A nanobody against a DUF4440 domain-containing protein

The starting design is a nanobody (VHH) that rests all three CDRs and part of its framework against a DUF4440 domain-containing protein from Verrucomicrobiota. Every structure and binding outcome here is a computer prediction, and none has been measured. Numbering is sequential along each chain and follows no antibody scheme.

Target sequence: MFGKQLFKDKYNKMTGYTQPTLWCNELNAGNLEPLLECYSNDAILFATFKAEPITTPQGIRDYFTAFLAREEAGVKFDESTTIQHDISENVYSCNGLYEFFYCENEELIRHAARFTFIVEVDHKHLIRHHHSSIIPT

Starting design: EVQLVESGGGVVQPGGSLRLSCVASRIANIYSARAWYRQTPGNQRDWLATILFNGVAGYADSVKGRFTVSRDNAKNTVYLQMNSLRPEDTALYYCRDRAYNYWGQGTLVTVSS

Folding the sequences together gives this model.
Amino acid sequence: MFGKQLFKDKYNKMTGYTQPTLWCNELNAGNLEPLLECYSNDAILFATFKAEPITTPQGIRDYFTAFLAREEAGVKFDESTTIQHDISENVYSCNGLYEFFYCENEELIRHAARFTFIVEVDHKHLIRHHHSSIIPT
Amino acid sequence: EVQLVESGGGVVQPGGSLRLSCVASRIANIYSARAWYRQTPGNQRDWLATILFNGVAGYADSVKGRFTVSRDNAKNTVYLQMNSLRPEDTALYYCRDRAYNYWGQGTLVTVSS
């Protein structure tokens, strides 16, 4: 029991679970160019606020440009819900809940959502796939 | 350590124009979004505009079409060009860097005839 816990903690540190933390930090700072650099050139994004998948770097840029230009736009992760799934030595997924927020007409607007990131280790932890959907009611 | 300094405020007649500047010094993160706010006595600060590192901007409805934000990344400076000024634009104007929670003293704009 004790050894499994230490191994899991050690393994997580060794693989450098930099996503989604890097993505989150760049988004919350409004750092458009570093945020876009989190995505691979062939990434697919099912974005929270767009029905159709985005399959081009320019499309991903346009999406986040629009979001980040909003008043006080950001994201809050529920780290207690984050689940990593190691798919191979080079590929992992991160899955969980987060909440997008921004202000509109002096009112804070929140959108709770579910995420999946598929990440490649060998390419600086680039995101190959990002799915984000509104939590159903 | 990071300092944001607003300037360019003054007194102007209705219909006039002013250009505000916000210079950042000692900044470690050059890519963050910058924003302009204003505040009148007894009220909360109102968001006016956000500008991203690539120059794309978003505006509050109250100033859209009259105010333009721009940035000079080489000088680490953002500008607010204010045209067609109205008496209700009278306020203290503040600049904010999104990566830092710092508010300067602001620059006063007075629009009166």
């Amino acid at each position: 029991m004790f050894g499994k816990q230490l191994f899991k903690d050690k393994y997580n540190k060794m693989t450098g679970y930099t996503q989604p933390t890097l993505w989150c930090n760049e988004l919350n700072a409004g750092n458009l160019e570093p945020l876009l650099e989190c995505y691979s050139n062939d990434a697919i994004l099912f974005a929270t606020f767009k029905a159709e998948p985005i399959t081009t770097p320019q499309g991903i840029r346009d999406y986040f440009t629009a979001f980040l230009a909003r008043e006080e736009a950001g994201v809050k992760f529920d780290e207690s819900t984050t689940i990593q799934h190691d798919i191979s030595e080079n590929v992992y997924s991160c899955n969980g809940l987060y909440e997008f927020f921004y202000c509109e007409n002096e009112e804070l607007i929140r959108h709770a959502a579910r995420f999946t990131f598929i990440v490649e280790v060998d390419h600086k932890h680039l995101i190959r796939h990002h799915h984000s959907s509104i939590i159903p009611t | 350590e990071v300092q944001l300094v607003e300037s360019g405020g003054g007194v102007v007649q209705p219909g006039g124009s002013l250009r505000l500047s916000c210079v950042a010094s000692r900044i470690a993160n050059i890519y963050s979004a910058r924003a302009w706010y204003r505040q009148t006595p007894g009220n909360q600060r109102d968001w006016l505009a956000t500008i991203l590192f690539n120059g794309v901007a978003g505006y509050a409805d109250s100033v859209k079409g009259r105010f333009t934000v721009s940035r000079d990344n080489a000088k680490n400076t953002v500008y607010l060009q204010m045209n067609s000024l109205r008496p209700e634009d009278t306020a203290l104007y503040y600049c904010r860097d999104r990566a830092y929670n710092y508010w300067g003293q602001g620059t006063l704009v007075t629009v009166s005839s």

CDR1 lies along the target's G30–N31 loop, with binder N29 and the S32 backbone hydrogen bonding to target N31, and binder A33 pairing its backbone with target A29 and G30. CDR2 covers helical surface around target L32, E33, T65 and L68. Binder Y37, W47 and R96 meet the acidic target pair E71 and E72, while binder R98 reaches the backbone of target N28 and A73.

Trial 1 makes Y31K and L52S, and predicted affinity falls sharply. Binder Y31 packs against target N31 and P34, and binder L52 against target T65 and L68. The variant has no reliable pose, so its contacts cannot be read, but a lysine and a small polar serine plausibly cover these surfaces poorly.

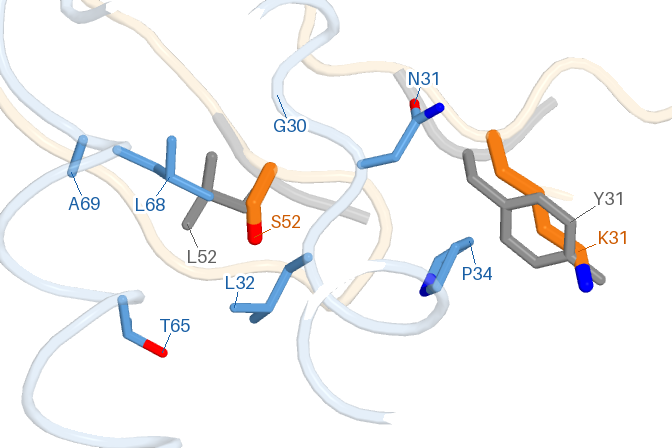
Y31K and L52S overlaid on the earlier pose near target N31, P34, T65 and L68, with old side chains gray, new ones orange and target residues blue. The close-ups each come from a single predicted structure, whose polar contacts are dashed; the text follows the consensus of the predictions, so the two can differ.

Trial 2 pairs R96H with R98Q, for a large predicted loss. Binder R96 forms a salt bridge with target E72, and binder R98 lies against target A29 while bonding to nearby backbone. Histidine and glutamine are shorter and largely uncharged, which may be why the model cannot place this variant with confidence.

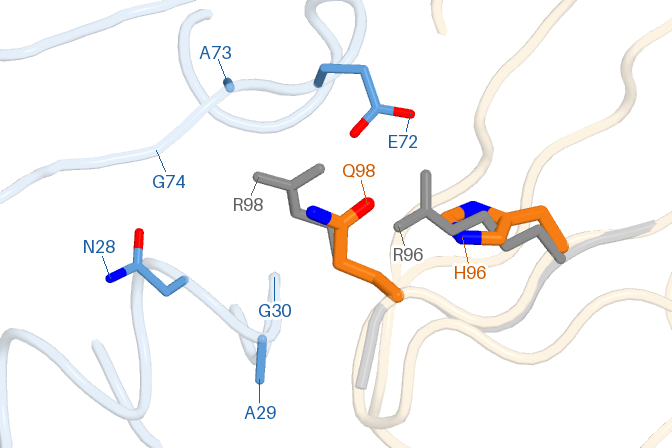
R96H and R98Q overlaid on the earlier pose near target N28, A29, E72 and A73.

Trial 3, with T50G, V56L and A99L, comes out far behind in the prediction. Binder V56 sits against target T65, while binder T50 only grazes target L68–R70 and binder A99 grazes target A29. No dependable pose remains. The leucines may crowd the interface, or glycine may loosen the strand leading into CDR2.

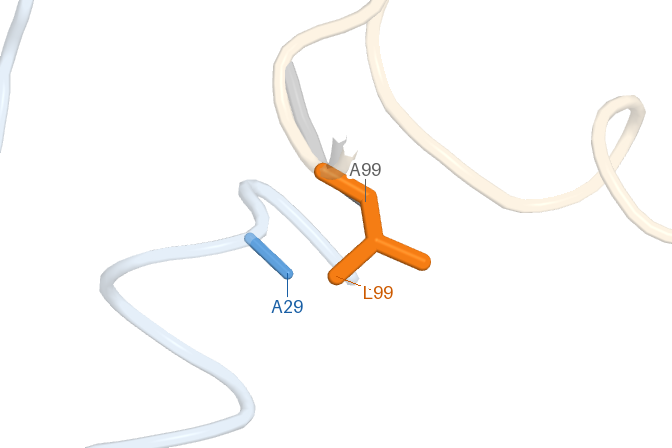
A99L overlaid on the earlier pose beside target A29.

Trial 4 introduces L52P, N54L and A57S, and predicted affinity is much lower. The mutations replace the binder's contacts with target T65 and L68, with L32 and, marginally, with A69. The docking becomes uncertain. Proline is a reasonable suspect because it restricts the backbone, though its effect is not isolated.

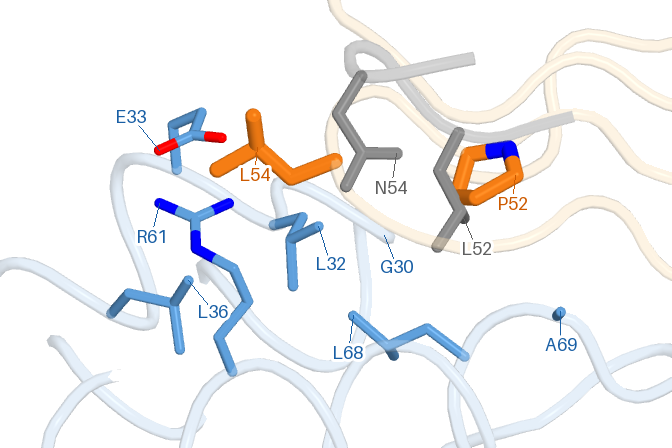
L52P and N54L overlaid on the earlier pose near target L32, E33, L68 and A69.

Trial 5 combines T50D, F53Y and G58M and is far inferior by the score. Binder F53 rests on target E33, and binder T50 and G58 skim target A69. With no convincing pose, I can only suggest that aspartate is unwelcome near target E71 and E72, or that methionine needs more room than glycine leaves.

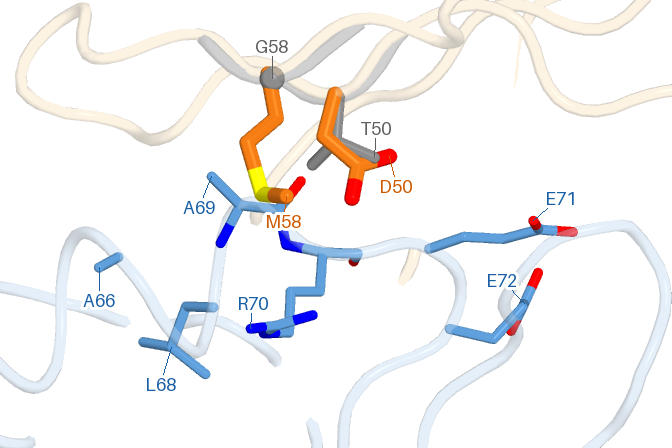
T50D and G58M overlaid on the earlier pose near target A69, E71 and E72.

In trial 6, S32F, N54D and R98K bring a steep predicted loss and no settled pose. Binder S32 binds target N31 through its backbone, so a bulky ring could obstruct that close approach. Lysine keeps the charge of binder R98 but lacks its broad hydrogen-bonding group, and aspartate puts a charge where binder N54 meets target L32.

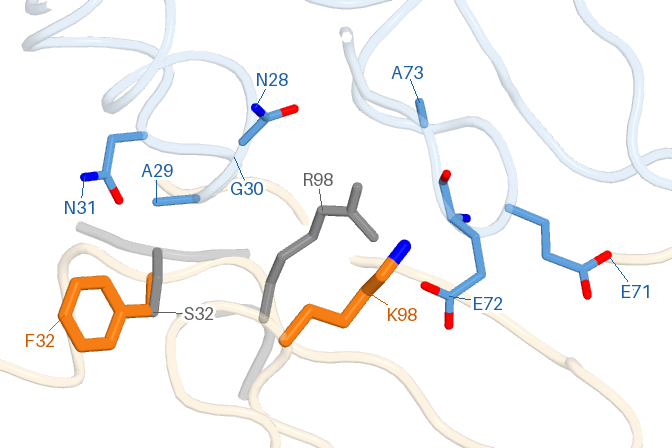
S32F and R98K overlaid on the earlier pose near target N28, A29, N31 and A73.

Trial 7 makes S32M, V56Q and A99F, and predicted affinity drops a long way. All three side chains grow, at binder positions facing target N31, T65 and A29 respectively. The model finds no secure placement, which would fit a shortage of space at any of them.

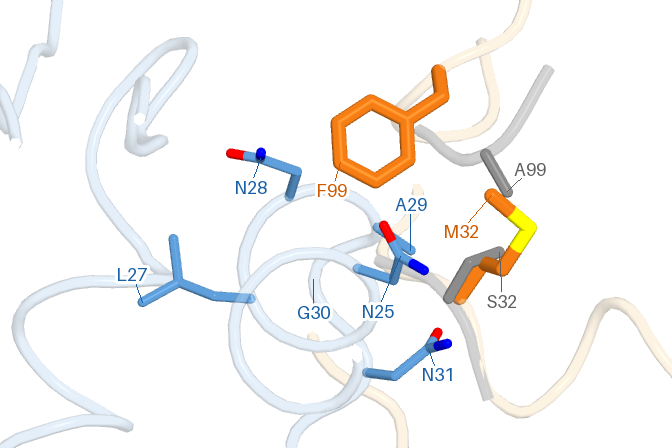
S32M and A99F overlaid on the earlier pose near target A29, G30 and N31.

With N29S, N54D and G58A, trial 8 lands well behind in the prediction. Binder N29 bonds to target N31, binder N54 leans on target L32, and binder G58 just reaches target A69. The new pose is unresolved. N54D is shared with trial 6, and a carboxylate may sit badly near target E33, but it never appears alone.

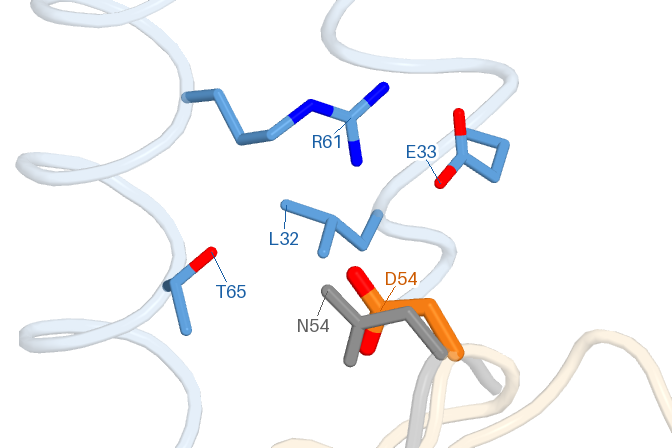
N54D overlaid on the earlier pose near target L32, E33, R61 and T65.

Trial 9 makes S32G and N101S, for a large predicted gain, and becomes the best design so far. Binder G32 keeps the backbone bond to target N31, and neither residue at binder position 101 has a lasting contact. The differences lie elsewhere: binder R98 exchanges its bond to target A73 for bonds to the backbone of target L68 and R70, and binder A99 settles onto target A29. Glycine may let CDR1 seat more comfortably, which would agree with the losses involving phenylalanine and methionine there.

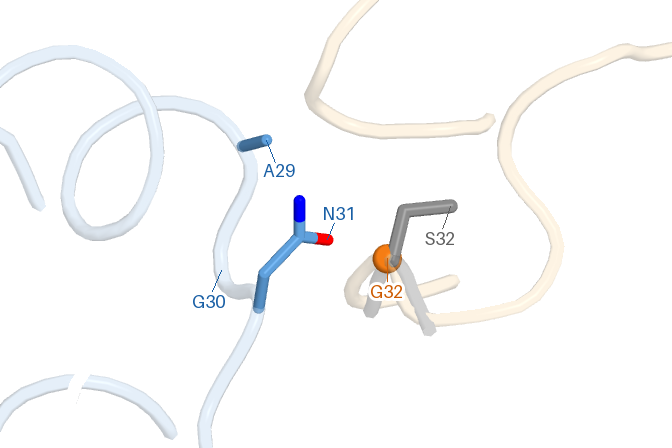
S32G beside target A29, G30 and N31.

Trial 10 adds Y31R, A33S and T50A to that design, and predicted affinity falls heavily, leaving the pose in doubt. Binder Y31 covers target N31 and P34, binder A33 fits against target G30, and binder T50 now rests on target A69. A long cation at position 31 again accompanies a loss, though a hydroxyl at the snug A33 site or reduced packing at position 50 could also be responsible.

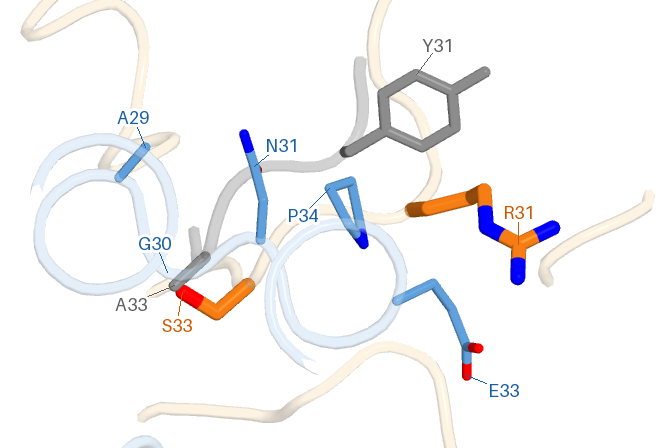
Y31R and A33S near target G30, N31 and P34.

Trial 11, carrying N29D and G58N, is markedly inferior by the score. Aspartate cannot donate a side-chain hydrogen bond as binder N29 may do to target N31, and asparagine adds bulk at binder position 58, beside target A69. Without a trustworthy pose, both explanations are conjecture.

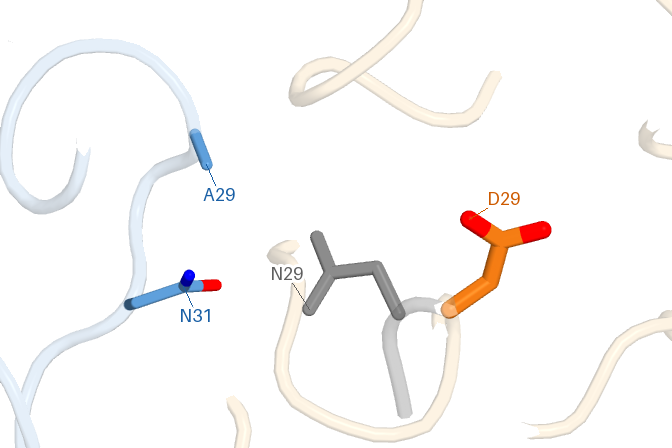
N29D overlaid on the earlier pose near target A29 and N31.

Trial 12 makes Y31T, R34K and F53D, and predicted affinity rises, so all three are carried forward. Binder F53 had only been brushing target E33, whereas D53 packs against target N31 and L32 and hydrogen bonds to the backbone of target L32 and E33. Those residues begin a helix, where free backbone NH groups typically welcome a carboxylate. Binder T31 trades the tyrosine's packing for a hydrogen bond to target N31, and binder position 34 stays out of steady contact.

The surroundings adjust too. Binder Y37 picks up target E71, while binder N29 releases target N31, binder N54 leaves target L32, and binder A33 loses its backbone bond to target G30.

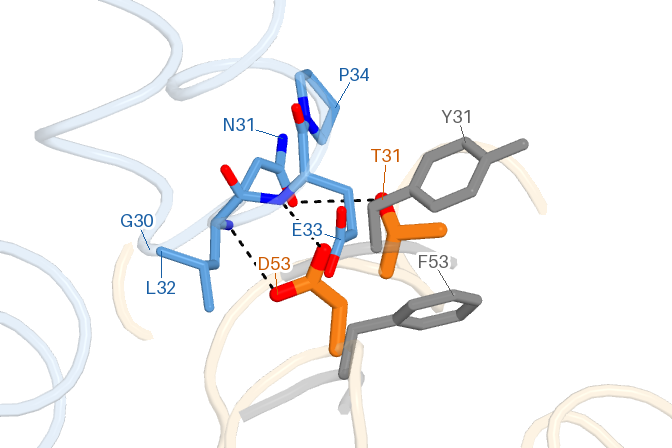
Y31T and F53D near target N31, L32, E33 and P34.

Trial 13 applies V56Y and R98S and gives a large predicted loss, with no credible pose. Binder R98 by now lies against target A29 and E72 and bonds to the backbone of target L68, R70 and A73, a span serine cannot cover. Tyrosine may also be too large where binder V56 meets target T65.

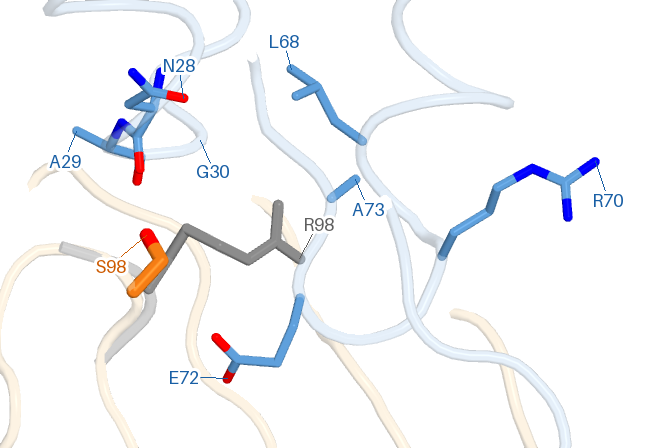
R98S overlaid on the earlier pose near target A29, L68, R70, E72 and A73.

Trial 14, with T50L, G58A and Y100N, comes out ahead in the prediction and is the new best design so far. Binder L50 rests on target A69 as threonine did, binder A58 still only grazes it, and binder position 100 has no steady partner before or after. Binder Y37 even loses its hold on target E71, so the contacts do not explain the gain. The result does show that G58A, present in trial 8, can be accommodated.

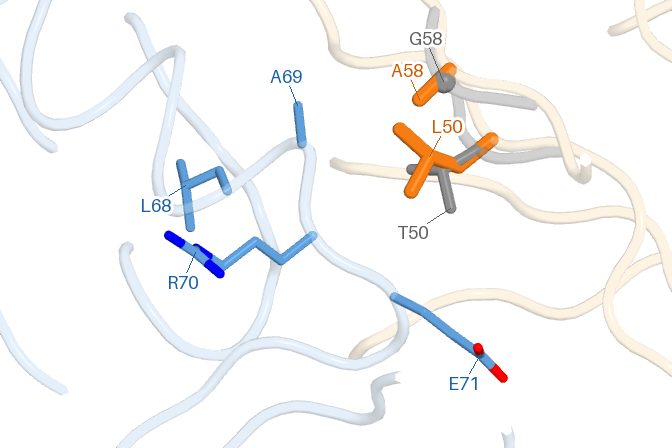
T50L and G58A near target L68–E71, with the old binder laid onto the new pose.

In trial 15, L52S, A99R and Y102S leave predicted affinity far lower and the docking unclear. Serine removes the hydrophobic side chain that binder L52 sets against target L68, and arginine is much larger than binder A99, which sits on target A29. Binder Y102 has no stable contact to lose. The first two changes echo earlier losses at the same positions.

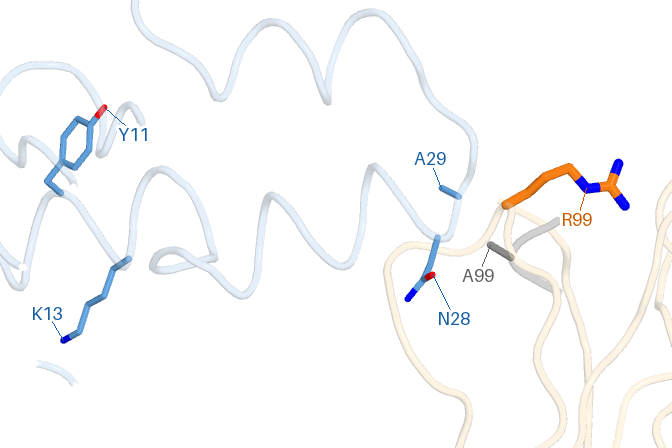
A99R near target Y11, K13, N28 and A29.

Trial 16 makes the reversions L50T and S101N, with essentially no change in predicted affinity, so the trial 14 design stays. Binder T50 still packs against target A69, binder position 101 gives up a faint touch on target L6, and binder Y37 regains target E71. Unless the effects cancel, neither position is very sensitive to these swaps, which points toward S32G as the source of the predicted gain in trial 9.

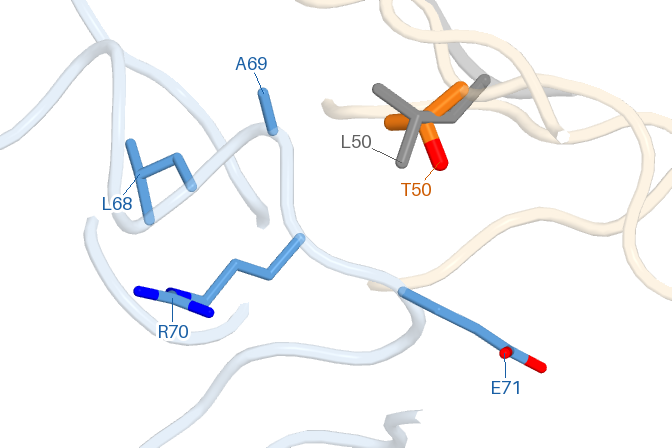
L50T near target L68, A69, R70 and E71.

Trial 17 combines L50T, D53F and N100Y, and predicted affinity falls substantially. Binder T50 keeps target A69, and binder position 100 remains without a lasting contact. Binder F53 holds none of the packing or backbone bonds that D53 made across target N31–E33, and the return of binder N29's bond to target N31 does not compensate. Since L50T was tolerated in trial 16, losing the aspartate is the likeliest cause, although N100Y may contribute.

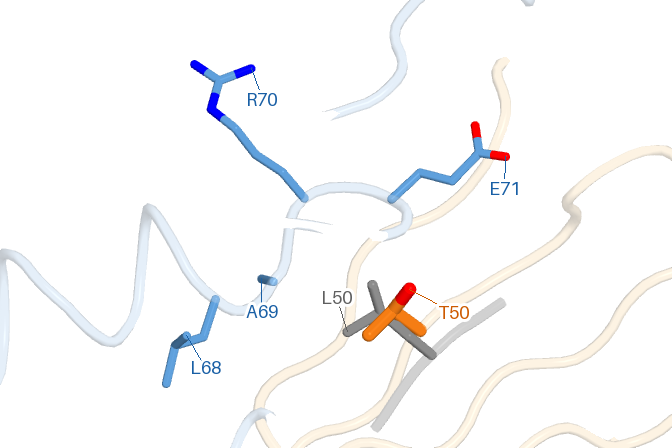
L50T beside target L68–E71.

The best design overall comes from trial 14. It carries Y31T, S32G, R34K, T50L, F53D, G58A, Y100N and N101S, has a confidently modelled interface, and is far ahead of the start in predicted affinity.

Final design: EVQLVESGGGVVQPGGSLRLSCVASRIANITGAKAWYRQTPGNQRDWLALILDNGVAAYADSVKGRFTVSRDNAKNTVYLQMNSLRPEDTALYYCRDRANSYWGQGTLVTVSS

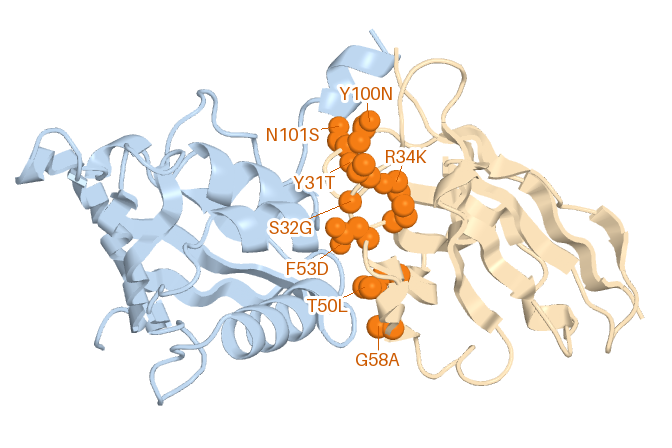
The final complex, with the target pale blue, the binder pale orange and the side chains that differ from the start as orange spheres.

The predictions favor a binder that reaches this target's exposed backbone. Small residues at binder positions 32 and 33, glycine and alanine here, let CDR1 bond to target A29–N31, and aspartate at binder position 53 suits the helix beginning at target L32 and E33. Arginine at binder position 98 reaches the backbone of target L68 and R70, while binder R96 and Y37 engage target E72 and binder W47 covers target E71. The remaining packing comes from modest side chains: binder L52 on target L68, V56 on target T65, A99 on target A29, and leucine or threonine at binder position 50 on target A69.

The predictions disfavor extra bulk at binder positions 32, 56 and 99, anything larger than alanine at 58, long cations at 31, and replacing L52, D53 or either of the CDR3-side arginines R96 and R98. Those warnings all come from mutations made in combination, so each is an inference about the individual position.